# Nanobody variants against DinB

The target was the damage-inducible protein DinB from Bacillales.

Target sequence: MESLFVYNWQVRDEWFKVCGELSEQQLRQERIGGVGSILNTFFHIVDVESSWIREIEGLEDLEPSLEAHMTLDDVKALSDQYRVTLKEILLQSTAKNEDRIVKVSWQEESYSYGEVLRHVIAHEIHHIGQLSVWAKEIGIERVSANFIGRGLSC

Starting nanobody, numbered sequentially along the chain: QVQLQESGGGLVQSGGSLRLSCAASRNTSSLSIIGWYRQAPGNQRELVASITKSGGTYYVDSVKGRFTISRDIAENTVYLQMNSLNPEDTAVYYCKGIQNRKHWYNSYWGKGTQVTVSS

Folding the sequences together gives this model.
């Protein structure tokens, strides 16, 4: 479980680096599919991860807002800042009962703790796949999707 | 469900001005961002300007100093004042509203309004 979060964070950071070469116009360009733009995709990933994990741990949601003039570097700073707490939470939760029932304030349904963690993992992977499509369309190098070879299962 | 309706497009001479309006439906919860986009034939739809609920604004370099985005909170309407127009500004202009919520994202598009700048 924890190694999939580390995989996601490694891949996300590599995408931040690759996309750091893009202009503001390219980052904000409306594209087909996903959540509209490269910039908004990064923000959405970071926001969703923090919101779900904090809520099921009973922590106050940080409720970040994508300001009209935020840059990719601003979103990277949010990612780095939020990850400090998320790492601590996930380390403490890895031995816990994943069958524990949790509820979030924005839905009526209850879920298992393990289901929420897998949702967050899968949600990011899905959106990262969209970045790979857009990267090909605009002619920039794609980040490898491989889990194999990252040294995480050892 | 949010409905957006643009108005104010038309034909204008180079150097002229137009003001576009984007009205949101009366059933709208607050949108976090509203933006103007444009699409010329054969091109992708591109961002022109945006404004947040808090009033922060963004402009692409090609329109800075010429275009101004503003909002009327009471009328739930966003405006794009376009000055010093040139033929490269010719496009269909679309309004987009964004609800950026915790675990989901919704966007809503207007149907577009044609702006044509003659030389």
């Amino acid at each position: 479980m924890e190694s999939l979060f580390v995989y996601n964070w490694q891949v996300r950071d590599e995408w931040f680096k690759v996309c750091g070469e893009l202009s503001e116009q390219q980052l904000r360009q409306e594209r087909i599919g996903g959540v509209g733009s490269i910039l908004n995709t990064f923000f959405h990933i970071v926001d969703v991860e923090s919101s779900w994990i904090r809520e099921i741990e009973g922590l106050e949601d940080l409720e970040p807002s994508l300001e009209a003039h935020m840059t990719l570097d601003d979103v990277k700073a949010l990612s780095d800042q939020y990850r400090v707490t998320l790492k601590e939470i996930l380390l403490q939760s890895t031995a816990k009962n994943e069958d524990r029932i949790v509820k979030v304030s924005w839905q009526e349904e209850s879920y298992s703790y393990g289901e929420v963690l897998r949702h967050v993992i899968a949600h990011e992977i899905h959106h990262i796949g969209q970045l790979s499509v857009w990267a090909k369309e605009i002619g920039i190098e794609r980040v490898s999707a491989n889990f194999i070879g990252r040294g995480l299962s050892c | 469900q949010v409905q957006l309706q643009e108005s104010g497009g038309g034909l204008v001479q180079s150097g002229g001005s137009l003001r576009l309006s984007c009205a949101a439906s009366r059933n709208t919860s607050s949108l976090s961002i509203i933006g103007w986009y444009r699409q010329a034939p054969g091109n992708q739809r591109e961002l022109v300007a945006s404004i947040t609920k808090s009033g922060g604004t963004y402009y692409v370099d090609s329109v800075k100093g010429r275009f101004t985005i503003s909002r009327d909170i009471a009328e739930n309407t966003v405006y794009l004042q376009m000055n010093s127009l040139n033929p490269e500004d010719t496009a269909v202009y679309y309004c987009k509203g964004i609800q950026n919520r915790k675990h989901w994202y919704n966007s809503y598009w207007g149907k577009g309004t044609q702006v044509t700048v003659s030389s």

All structures and outcomes below came from computational predictions of the interface, and none was checked by experiment.

## CDR2 and the middle of CDR3

Round 1 made the CDR2 change G56Y, and predicted binding was reduced. The glycine had only grazed target A68. The tyrosine variant could not be placed reliably on DinB, so crowding by the large ring remained only a possible explanation.

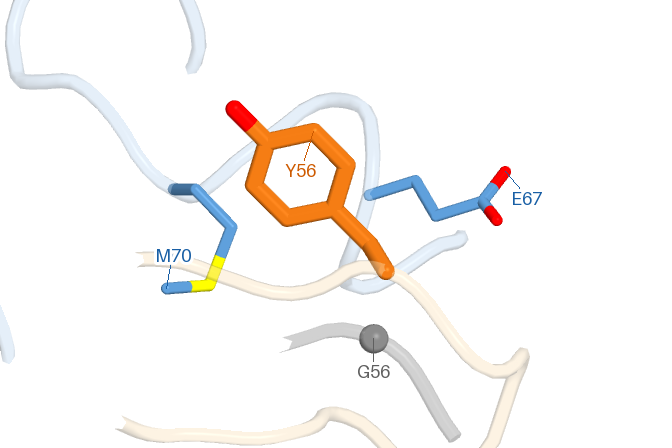
G56Y near target E67 and M70, with the old side chain in gray, the new one in orange and target residues in blue. The close-ups each come from a single predicted structure, whose polar contacts are dashed; the text goes by what most predictions agree on, which may be fewer bonds.

Round 2 combined R101G and K102R in CDR3, for a predicted loss. Binder R101 had no stable partner, whereas K102 had rested against target S51, D61 and W106 and formed a salt bridge with D61. Arginine preserved that charge, but no dependable complex emerged, and the two changes could not be judged separately.

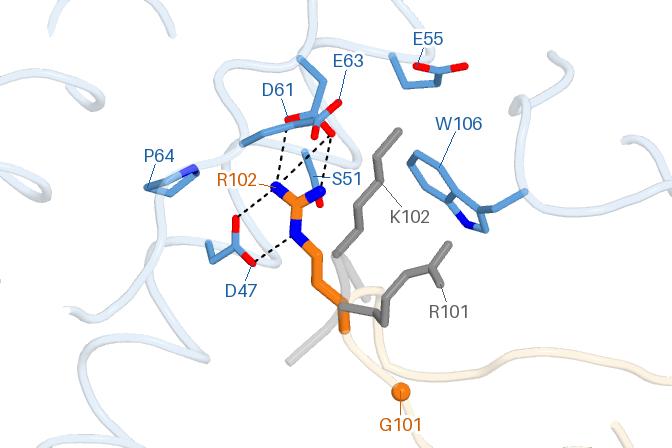
R101G and K102R, with target residues including S51, D61 and W106.

Round 3 tried G56S in CDR2, and the modelled interface improved greatly. Where glycine had hardly reached the target, serine lay against target E67 and hydrogen-bonded to both E67 and the backbone of A68. A small hydroxyl side chain appeared well suited to this close approach to a carboxylate and the main chain. This variant replaced the starting design as the current lead.

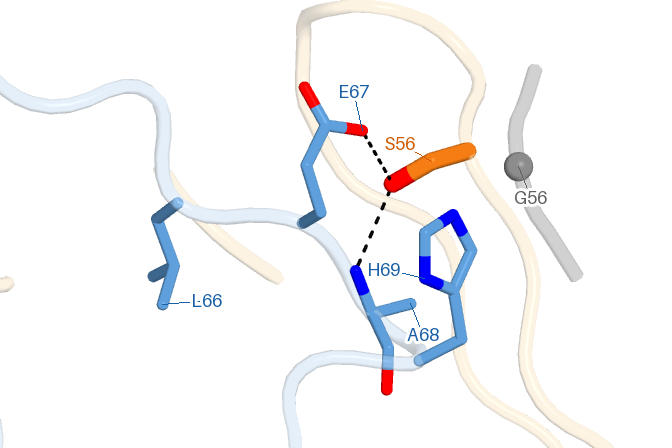
G56S beside target L66, E67, A68 and H69.

Round 4 paired S54V in CDR2 with N100D in CDR3 and produced a much poorer predicted binder. In the current lead, binder S54 had skimmed target L66 and E67, and N100 had hydrogen-bonded to target H44. The variant's placement was uncertain. A new negative charge near this acidic surface may have been costly, but so may the branched valine.

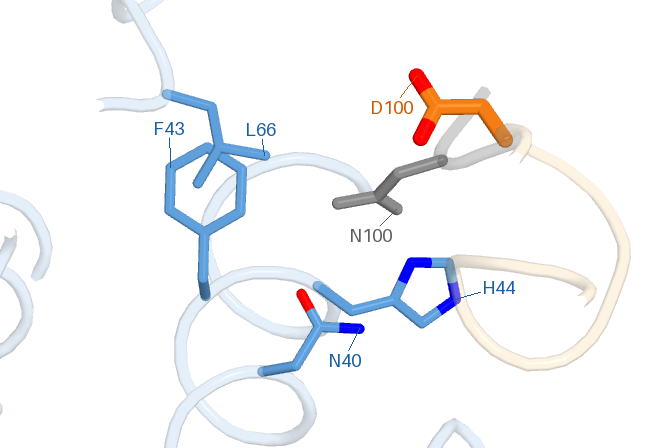
N100D laid onto the earlier design's pose, with target N40, F43, H44 and L66.

Round 5 introduced S56K in CDR2, a large predicted loss. The change removed the hydroxyl that had bonded to target E67 and A68, and no convincing binding mode remained. Although lysine complements glutamate in charge, the result suggested that a short reach mattered more here.

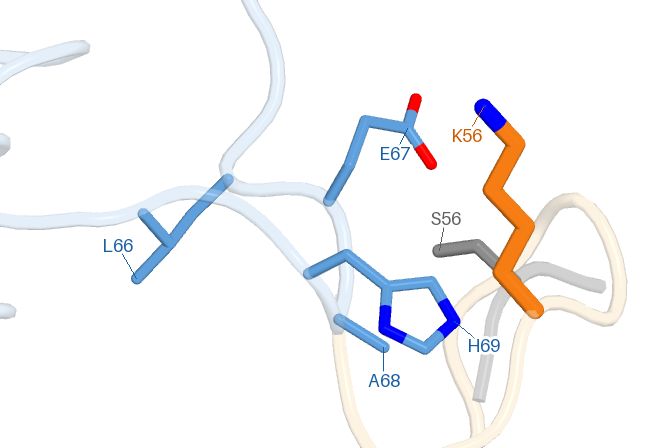
S56K beside target L66, E67, A68 and H69.

## The CDR2 flank and the base of CDR3

In round 6, Y58W in CDR2 together with K96Y in CDR3 was computed to be unfavorable. Tryptophan retained the tyrosine's contacts with target R28 and A68 and added a hydrogen bond to E24. Binder Y96, however, found no lasting partner, and the lysine's salt bridge to target E30 vanished.

Elsewhere, binder Y37 and S107 gained hydrogen bonds to target E30, the former to its backbone, and Y105 met target G36. Binder I33 and S56 lost their packing against target L66 and E67, respectively. The missing salt bridge was a plausible cause of the loss, though the pair did not isolate it.

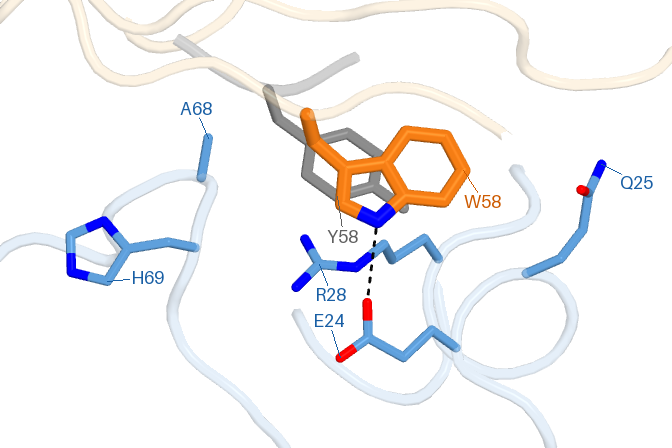
Y58W among target E24, Q25, R28, A68 and H69.

Round 7 made the CDR3 change K96E alone, and the modelled interface deteriorated sharply. The lysine had paired with target E30, and the glutamate variant had no trustworthy pose. Repulsion between like charges was a likely reason, and both replacements at binder position 96 were consistent with a need for positive charge.

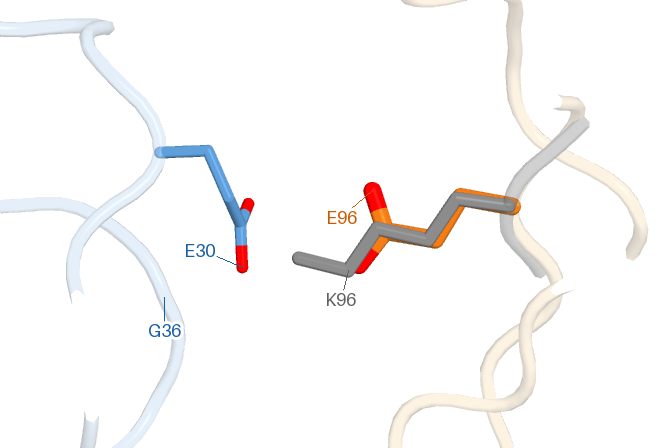
K96E laid onto the earlier design's pose, with target E30 and G36.

## CDR1 and CDR3

Round 8 placed T28I in CDR1 and yielded a poorer predicted binder. Neither side chain engaged DinB consistently, and the only new contact was between binder Y105 and target H44. The contacts did not explain the loss.

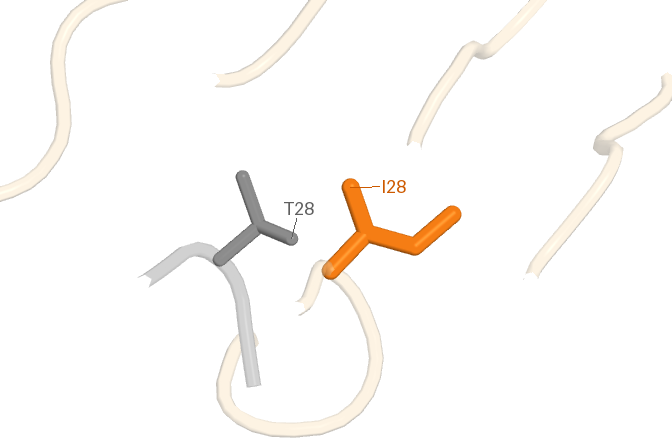
T28I, with no target residue near enough to be drawn.

Round 9 joined S32V in CDR1 with R101T in CDR3, and predicted binding was greatly reduced. Binder S32 had merely brushed target L66, and R101 had made no persistent contact. With the variant's position unresolved, neither the cause nor the responsible change could be identified.

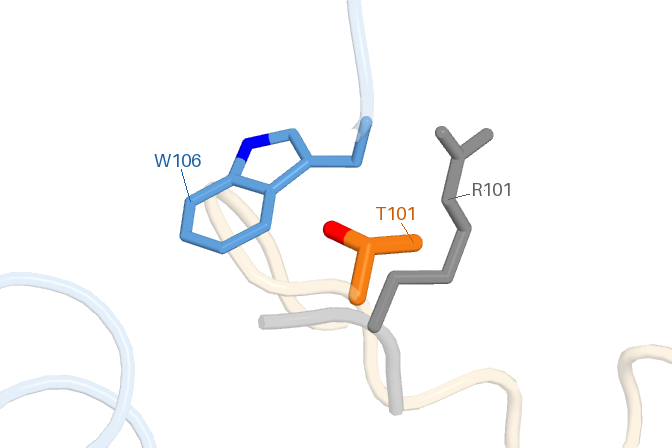
R101T near target W106.

Round 10 tested Y105F in CDR3, which was computed to be unfavorable. The ring still sat against target V35 and now also met H44, but the hydrogen bond to the V35 backbone was gone. Binder S56 also lost its packing against target E67. The tyrosine hydroxyl seemed to supply an anchor that extra ring contact could not replace.

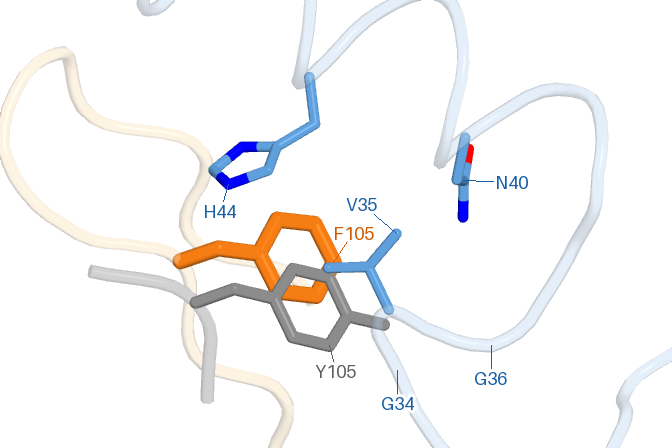
Y105F with target G34, V35, G36, N40 and H44.

## CDR2 and CDR3 side chains

Round 11 brought T52S into CDR2, for a large predicted gain. Threonine had rested against target E67 and A68. Serine stayed against E67 and formed a hydrogen bond to it, while binder I33 picked up contact with target A68. Removing the methyl group may have freed the hydroxyl to face the carboxylate. The current lead now carried G56S and T52S.

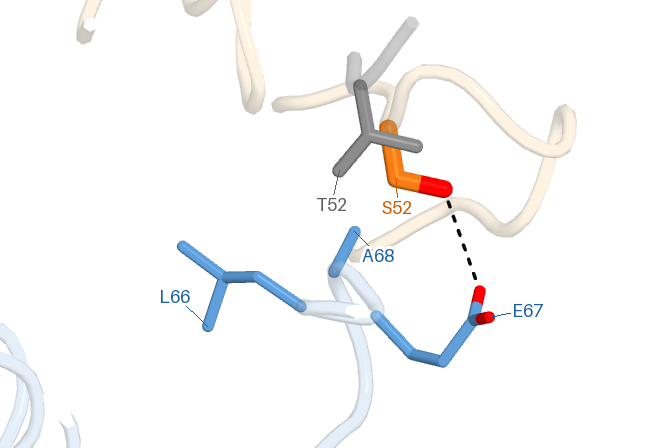
T52S beside target L66, E67 and A68.

Round 12 combined N100I and W104Q in CDR3, and predicted binding was improved. Binder N100 had contacted target F43 and hydrogen-bonded to H44. Isoleucine gave up that bond and lay against both F43 and L66, a natural setting for a hydrophobic side chain. Binder position 104 stayed peripheral, exchanging a glancing contact with target H44 for one with Q107.

Nearby, binder H103 gained a hydrogen bond to target D47 and packing against D47 and S51, while binder K102 lost its packing and salt bridge with target D61. The gain could not be assigned to either change alone, and both were carried into the current lead.

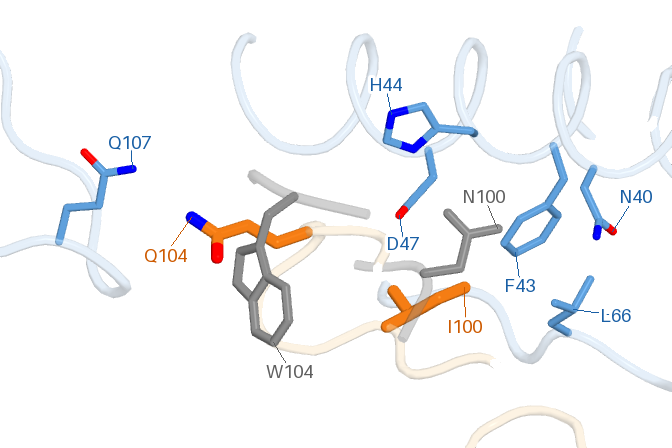
N100I and W104Q, with target residues including F43, H44, L66 and Q107.

Round 13 tried S54A in CDR2 and left predicted binding essentially unchanged. The serine's hydrogen bond to target E67 gave way to a faint contact, while binder I33 gained packing against that glutamate. This hydroxyl appeared dispensable, but the current lead kept it.

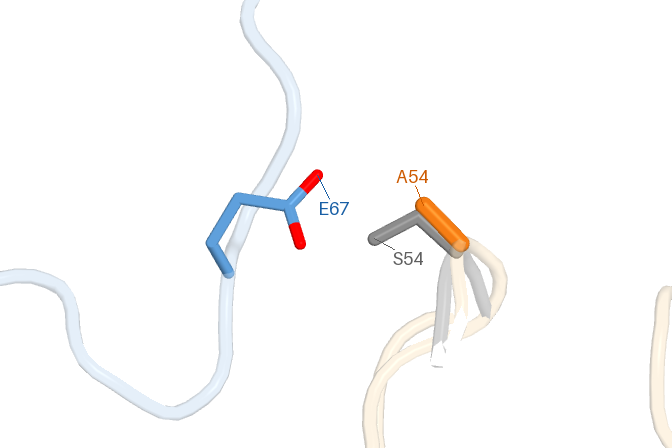
S54A beside target E67.

In round 14, the CDR3 change H103Y was computed to be about neutral. Histidine had hydrogen-bonded to target D47 and D61 and also touched S51, E63 and W106, whereas tyrosine leaned on target W52 and W106. Binder S56, Y58 and K102 gained packing against target E67, H69 and S51, respectively, and binder Y105 lost its hold on target N40. The new packing may have offset the lost hydrogen bonds. The change was not kept.

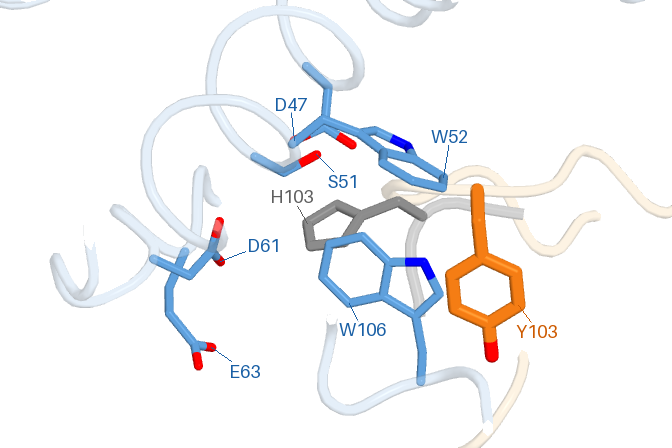
H103Y among target D47, S51, W52, D61, E63 and W106.

Round 15 made I51V in CDR2, with no clear predicted gain or loss. Both side chains made only marginal contact with target A68, which probably left little to alter. The current lead retained isoleucine.

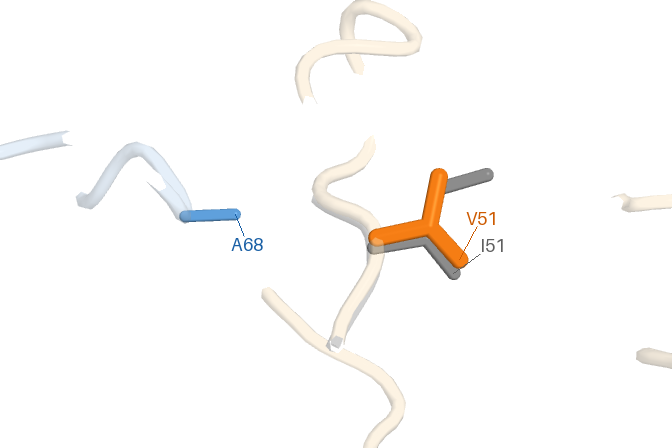
I51V near target A68.

Round 16 paired S56R in CDR2 with Y105R in CDR3 and gave a far poorer predicted binder. Binder S56 had hydrogen-bonded to target E67 and the A68 backbone, and binder Y105 to target N40 and the V35 backbone. No reliable arrangement was found with the arginines. The loss agreed with earlier single changes at both positions but could not be divided between them.

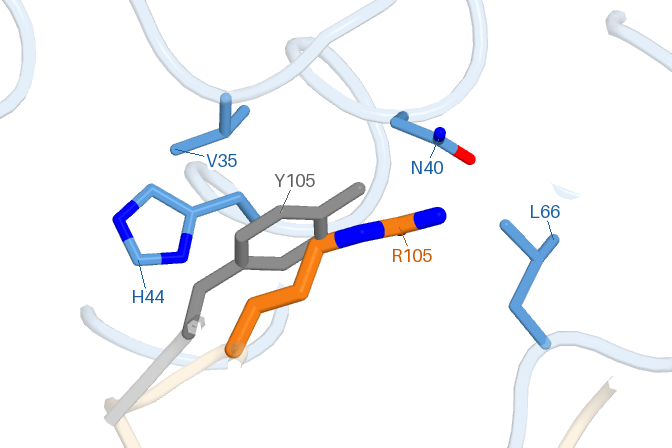
Y105R with target V35, N40, H44 and L66.

## The whole interface

The best design came from round 12 and carried T52S, G56S, N100I and W104Q. It was a far better predicted binder than the start, with a confidently modelled interface.

Final sequence: QVQLQESGGGLVQSGGSLRLSCAASRNTSSLSIIGWYRQAPGNQRELVASISKSGSTYYVDSVKGRFTISRDIAENTVYLQMNSLNPEDTAVYYCKGIQIRKHQYNSYWGKGTQVTVSS

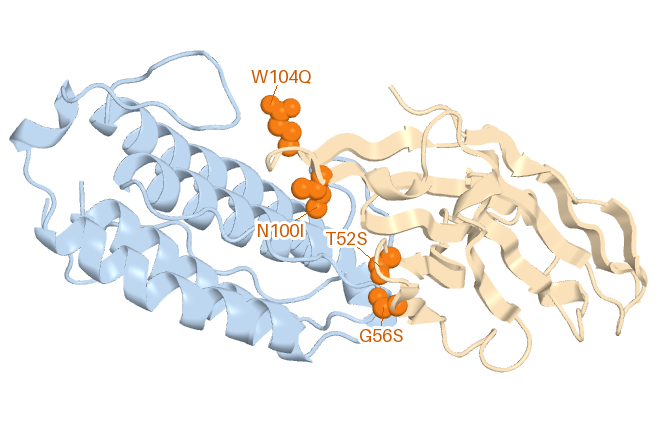
The final complex, with the target in pale blue, the binder in pale orange and side chains that differ from the start as orange spheres.

The predictions favored small hydroxyl side chains at binder positions 52 and 56 facing target E67, lysine at 96 opposite target E30, and tyrosine at 105 bonded to the target V35 backbone. They also favored hydrophobic isoleucine at 100 against target F43 and L66, though only tested alongside Q104. Framework residues Y37, R45, L47 and W109 met target R28 to E30 but were never varied.

Binder positions 51, 54 and 103 tolerated the single changes tried. The predictions argued against long or bulky residues at 56, charge reversal at 96 and removal of the hydroxyl at 105.